The target was the DUF4258 domain-containing protein from Armatimonas.

Target sequence: MVLQQCDVFSEMGFQKTVHFERRQVQRGIRDQVVILALKFGRRFYEKGGDRVFFLGRRQLPQGIAPQLADRAQGTAVVVSADGSLITTFRNPDFSKTLRHRQ

Starting minibinder sequence: MLRMIFELFRALDQGGDPRREFRRFFQFMRRRFPRNDRIYQIARRLYEISQQFDDEESEDEALQLLLELLSRLQRDED

Predicted complex (target, then binder):
């Protein structure tokens, strides 16, 4: 098992786990995309402090390269209350659910 | 009940036996929501998927449905 803890994620207050990295490789989700989700993603919470960050197209920063935007849109990152990154996955169709208000 | 959703996220990712956790979740949710409620339908679908967890695409569908549940339940509660 390899833990990578000493870079940008640690500076943001998060810790990658070996399991999270495995899910990144399995699902093709690059570190740059995870960072975008953590910075700009819409947040969903529970009382204990666990969170999901969801990076929809509306959360993407202006001026982002189109290829990066396509790879990043629809990415979710699940984070425990203590900052440990639990898992990450893609949900590109979720943004349709967020647009319907009735 | 939001905490239960995060426990299901963990169960999917930790390599344990998620079938038991999804069954417990569905039994809890079926007592609280009517059968025509989208929340009930999602919980039932998650339970059905859990009976067939043998590939990555089933896991991805389950994760996507959990996010939808989280979105709907967080809308409020309060």

All structures and binding effects described here were computed, and none is an experimental finding.

The first candidate combined Phe9Ile, Arg10Asp, Asp13His and Leu63Asp, and was expected to be a far weaker binder than its parent, the starting design. It could not be placed reliably on the target. In the parent, Phe9 in the binder's first helix lay against target Val52, Val78 and Phe89, and Leu63 in the fourth helix also met Phe89. Binder Arg10 and Asp13 formed salt bridges with target Asp50 and Arg23, respectively. Shrinking an aromatic, disrupting both charge pairs and setting a carboxylate beside Phe89 could each have contributed.

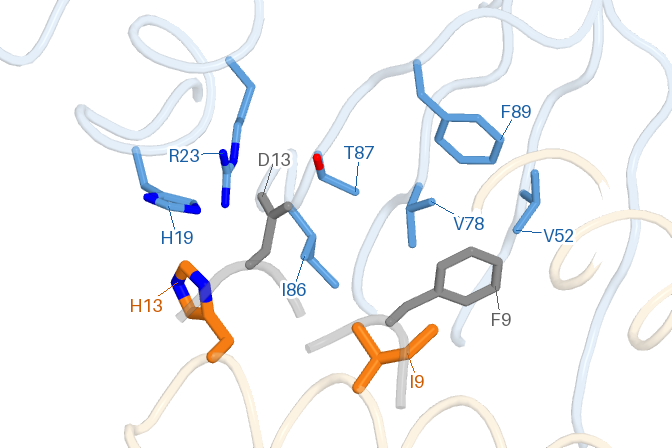
Asp13His and Phe9Ile laid onto the parent's pose near target His19, Arg23, Val52, Val78 and Phe89, with old side chains gray, new ones orange and target residues blue. In every panel, a dashed line is a polar contact in that particular model; the text goes by what most predictions agree on, which may be fewer bonds.

Arg3Gln, Asp13Glu, Glu56Asp and Leu70Phe together were expected to hurt badly. The longer Glu13 kept the salt bridge to target Arg23 and touched Ile86 and Thr87, but lost the hydrogen bonds Asp13 had made to His19 and Thr87. Binder Leu12 also lost its backbone hydrogen bond to Arg23. Phe70 added target Tyr45 to the leucine's contacts with Phe44 and Val52, Asp56 hydrogen-bonded to target Gln26, and position 3 still only grazed Glu46. The larger side chains at 13 and 70 may have disturbed the fit, though neither was tested alone.

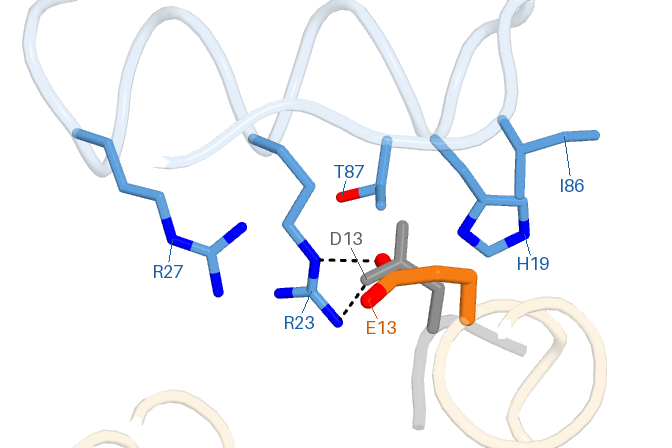
Asp13Glu with target His19, Arg23, Arg27, Ile86 and Thr87.

With Phe6Leu, Leu12Phe, Asp13Glu and Leu70Gln, the next candidate was expected to bind much more weakly. No dependable binding arrangement emerged. The parent's Phe6 had spread across target Glu46, Asp50, Arg51, Val52 and Val78, a surface that leucine would probably cover less well. Gln70 brought a polar amide to a greasy spot by target Phe44 and Val52, while the edits at 12 and 13 enlarged both first-helix residues that engaged Arg23.

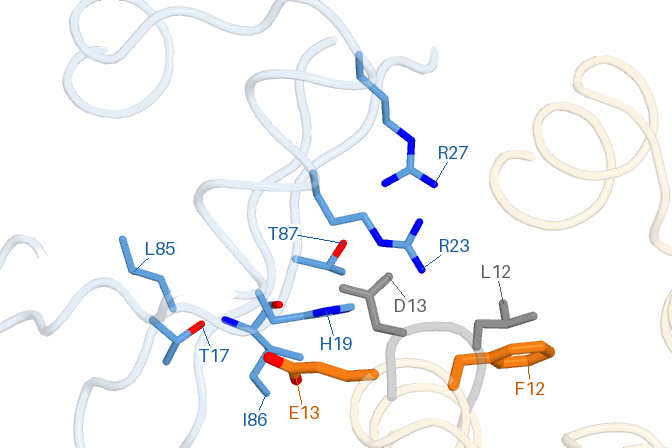
Asp13Glu and Leu12Phe laid onto the parent's pose, near target His19, Arg23, Ile86 and Thr87.

Glu56Gln, Leu63Asn, Leu67Ala and Glu68Arg, all in the fourth helix, were expected to hurt severely. The position of this binder on the target was uncertain. Leu67 had nestled among target Phe44, Phe54, Phe89, Asn91 and Phe94, and alanine would leave much of that aromatic pocket empty. Asn63 would further weaken the nonpolar cover over Phe89. These seemed likelier causes than the edits at 56 and 68, which had only rested on target Gln26 and brushed Phe94.

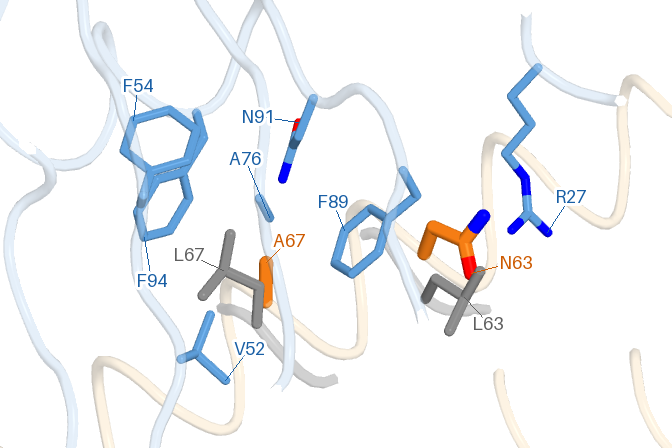
Leu67Ala and Leu63Asn laid onto the parent's pose, with target Phe54, Phe89, Asn91 and Phe94.

The single edit Gln64Arg was expected to help, and this candidate became the parent. Like the glutamine, Arg64 lay against target Phe89 and Asn91 and hydrogen-bonded to the backbone of Arg90. Elsewhere, the backbone hydrogen bond to target Arg23 passed from binder Leu12 to Asp13, and binder Arg72 reached target Leu98. Arginine suits a site with both an aromatic ring and a backbone carbonyl, but its partners were unchanged, so the contacts did not clearly explain the gain.

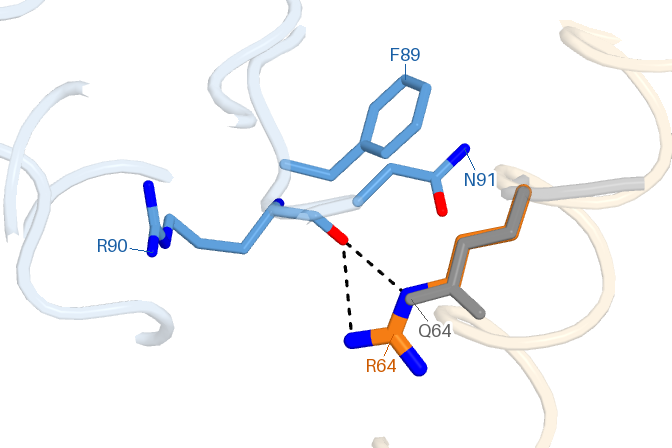
Gln64Arg with target Phe89, Arg90 and Asn91.

Asp78Gln, at the binder's C-terminus, was expected to make little difference, and the parent was retained. Neither residue held a lasting contact with the target. The contact between binder Arg72 and target Leu98 disappeared, which suggested that it mattered little.

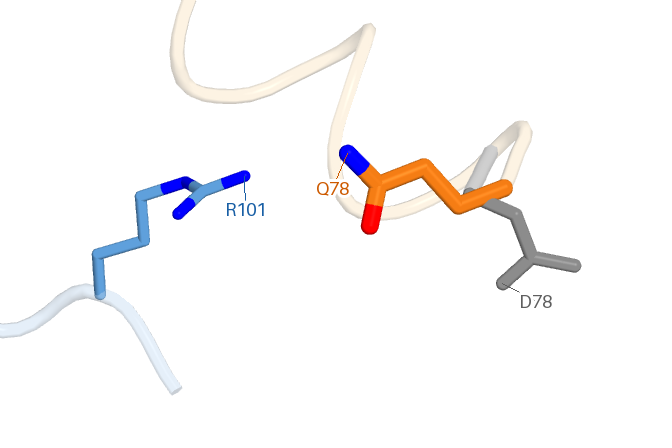
Asp78Gln with target Arg101.

A candidate bearing Leu2Tyr, Phe6Asn, Arg64Lys and Arg75Gln was expected to be a much weaker binder. It found no convincing placement. Phe6, which in this parent also touched target Tyr45, was the most obvious loss, since a small polar asparagine could hardly replace its broad ring. Lys64 kept the charge but gave up the guanidinium at the Arg90 backbone. Leu2 had contacted only target Glu46, and Arg75 had just skimmed His100.

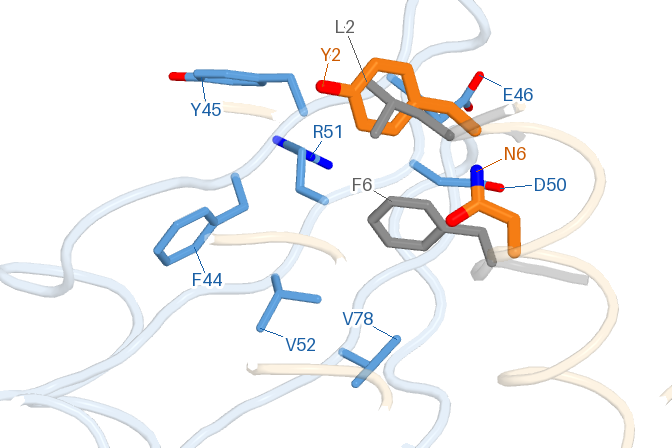
Phe6Asn and Leu2Tyr laid onto the parent's pose, near target Tyr45, Glu46, Asp50, Arg51, Val52 and Val78.

Phe9Ser by itself was expected to hurt greatly. The complex no longer had a well-defined arrangement. Serine would leave target Val52, Val78 and Phe89 without the ring that had covered them, and offer a hydroxyl to side chains unable to hydrogen-bond with it. This isolated position 9 as a likely anchor, and made Phe9Ile a more plausible contributor to the first candidate's result.

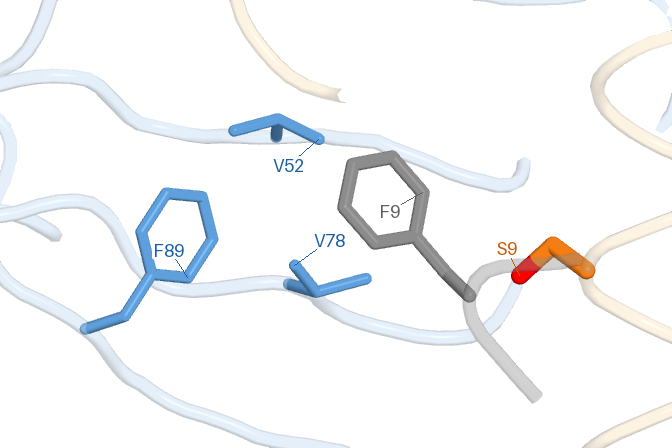
Phe9Ser laid onto the parent's pose, with target Val52, Val78 and Phe89.

Ser71Leu was expected to give a weaker binder. Ser71 had sat against target Phe44 and Phe94, and leucine kept both while reaching Thr97 and Leu98. Binder Glu56 gained a hydrogen bond to target Gln26, and Arg72 lost Leu98. The added contacts did not account for the decline, though a bulky side chain here may have kept the helix from seating closely.

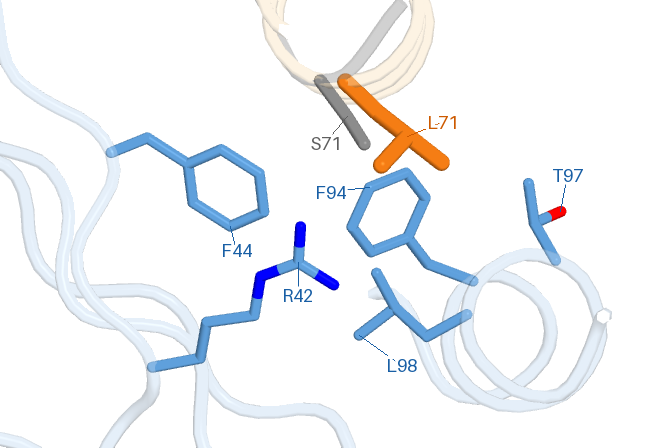
Ser71Leu with target Phe44, Phe94, Thr97 and Leu98.

The combination of Leu2Ile, Pro18Ile, Glu56Asp and Gln74His was expected to hurt. Little changed at the interface. Ile2 still met target Glu46, and His74 preserved the glutamine's packing on Phe44 and Tyr45 and its hydrogen bond to the Tyr45 backbone. The shorter Asp56 drew back from target Gln26. Position 18, in the second helix, had no consistent target contact either way, so any effect of removing that proline would presumably have come through the binder's own fold.

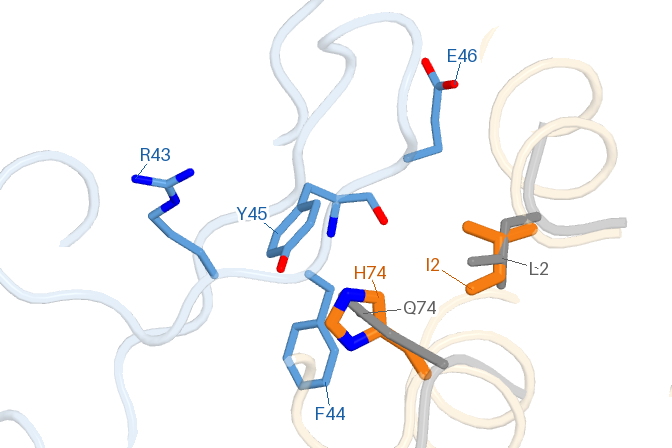
Gln74His and Leu2Ile with target Phe44, Tyr45 and Glu46.

Asp13Ala, Gln52Asn, Gln74His and Asp78Gln produced a candidate expected to be a stronger binder, and all four were carried forward in the new parent. Asp13 had touched target Ile86 and held Arg23 through a salt bridge and a backbone hydrogen bond. Ala13 instead tucked against His19 and hydrogen-bonded to it through the backbone. His74 kept the contacts with Phe44 and Tyr45, Asn52 stayed off the interface in a loop, and Gln78 only brushed target Tyr45. A small, helix-favoring alanine may have fitted well beside His19, but no edit could be credited individually. The salt bridge at 13 was evidently dispensable in this combination.

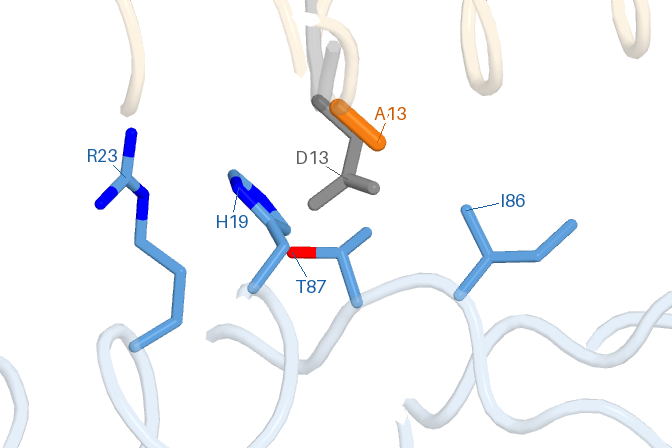
Asp13Ala with target His19, Arg23, Ile86 and Thr87.

Leu70Ala was expected neither to help nor to hurt appreciably, so the parent stood. Alanine scarcely reached target Phe44 and Val52, which the leucine had covered. Binder Leu67 picked up Val52 as Phe9 let go of it, and this rearrangement may have compensated. Position 70 therefore looked less critical than its hydrophobic contacts had implied.

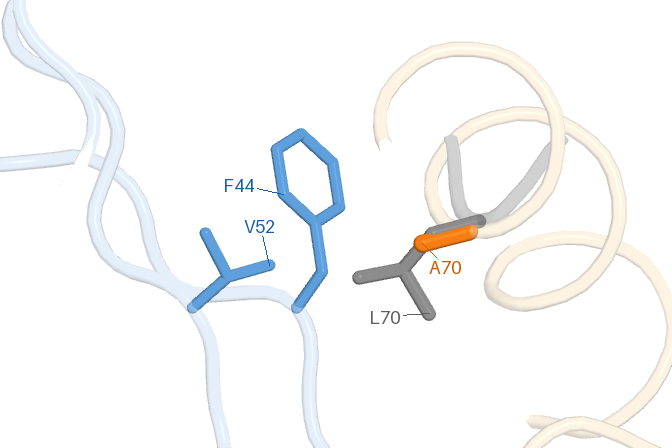
Leu70Ala with target Phe44 and Val52.

Tried alone, Leu2Ile left the expected binding about level and was not kept. Both isomers rested on target Glu46, and binder Phe6 lost its contact with Val78 at no evident cost. This edit was thus an unlikely explanation for the earlier decline that had included Pro18Ile.

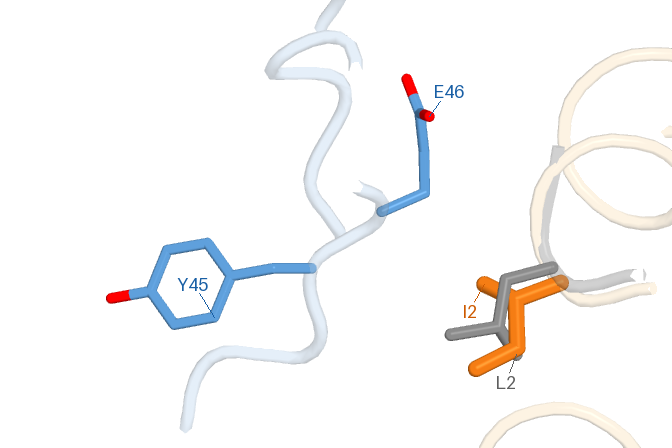
Leu2Ile with target Tyr45 and Glu46.

For Glu7Asp, no real change in binding was expected, and the parent remained. The edit shortened a first-helix side chain while conserving its charge, and neither form engaged the target steadily. Binder Glu68 slipped off target Thr97, apparently without consequence.

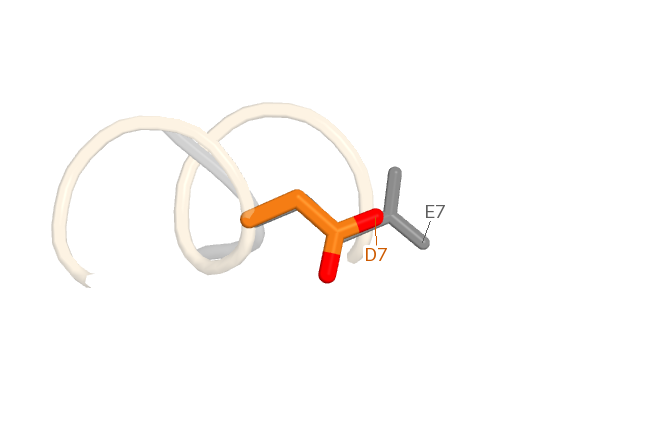
Glu7Asp, with no target residue near enough to be drawn.

Arg64Ala, Leu67Phe, His74Leu and Arg75Pro were together expected to yield a far weaker binder. Ala64 lost target Phe89, Asn91 and the Arg90 backbone, touching Phe94 instead. Phe67 stayed among Phe54, Phe89 and Phe94 but traded Phe44 for Leu98. Leu74 still met Phe44 but lost Tyr45, making a backbone hydrogen bond to target Arg101 instead. Pro75 removed a positive charge near Arg101, but proline tends to break helices. The fourth helix seemed to have shifted, and a new salt bridge from binder Asp76 to target Arg42 did not make up for it.

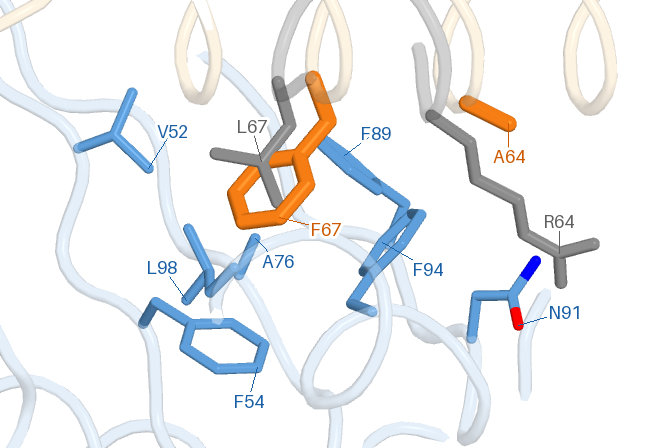
Leu67Phe and Arg64Ala with target Phe54, Phe89, Asn91, Phe94 and Leu98.

A candidate with Glu56Asp, Leu63Glu, Ser71Ala and Arg75Glu was expected to bind about as well as the parent, which was kept. Glu63 preserved the leucine's contact with target Phe89 and added a salt bridge to Arg27 and a hydrogen bond to Thr87. Its length may have let it do what the shorter Asp63 and Asn63 could not, although those had come with other edits. Asp56 hydrogen-bonded to target Gln26, Ala71 reached Leu98, and Glu75 removed the like-charge pairing with Arg101 without forming a steady contact. However, binder Glu59 lost Arg27 and Phe9 lost Val52, so gains and losses may have cancelled.

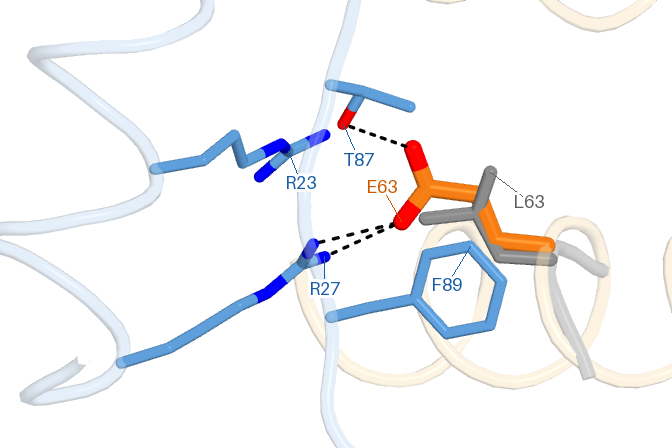
Leu63Glu with target Arg23, Arg27, Thr87 and Phe89.

On its own, Ser71Ala was expected to have essentially no effect and was not adopted. Alanine kept the serine's contacts with target Phe44 and Phe94 and added Leu98. The hydroxyl thus seemed unnecessary and, given the leucine result, small size appeared to matter more than polarity.

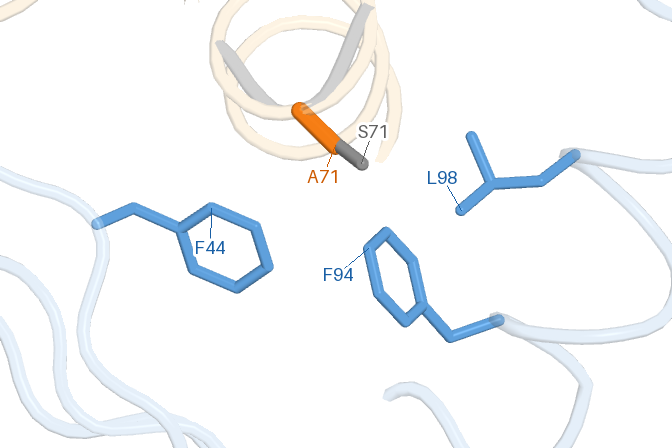
Ser71Ala with target Phe44, Phe94 and Leu98.

The best design overall carried Asp13Ala, Gln52Asn, Gln64Arg, Gln74His and Asp78Gln. It was expected to be a far stronger binder than the starting design, and its interface was modelled with confidence.

Final minibinder sequence: MLRMIFELFRALAQGGDPRREFRRFFQFMRRRFPRNDRIYQIARRLYEISQNFDDEESEDEALRLLLELLSRLHRDEQ

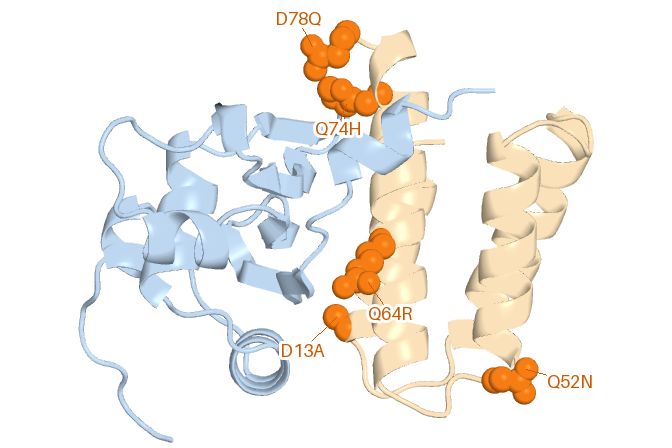
The whole final complex, with the target pale blue, the binder pale orange and the side chains that differ from the start as orange spheres.

The predictions favored a binder whose first and fourth helices covered the target's hydrophobic strands. Phe9 over target Val52, Val78 and Phe89 had the clearest support as an anchor. Binder Phe6 across the Tyr45 to Val52 region and Leu67 in the aromatic pocket also looked worth keeping, although they were only changed alongside other residues. Position 63 appeared to need enough length to lie on Phe89, position 71 suited serine or alanine, and position 70 accepted leucine or alanine.

Around that core, the predictions favored arginine at 64 and were compatible with glutamine or histidine at 74, both positions hydrogen-bonding to the target's backbone. Alanine at 13 beside target His19 belonged to the best combination. That design also retained salt bridges from binder Arg10 to target Asp50, from Glu59 to Arg23 and Arg27, and from Asp60 to Arg27. Conservative edits at 2, 7 and 78 mattered little. The changes to avoid were a small polar residue at 9 and bulk at 71 and, less certainly, smaller residues at 6, a marked size change at 67, larger residues at 13 and proline in the fourth helix. Extra contacts alone were a poor guide to stronger predicted binding.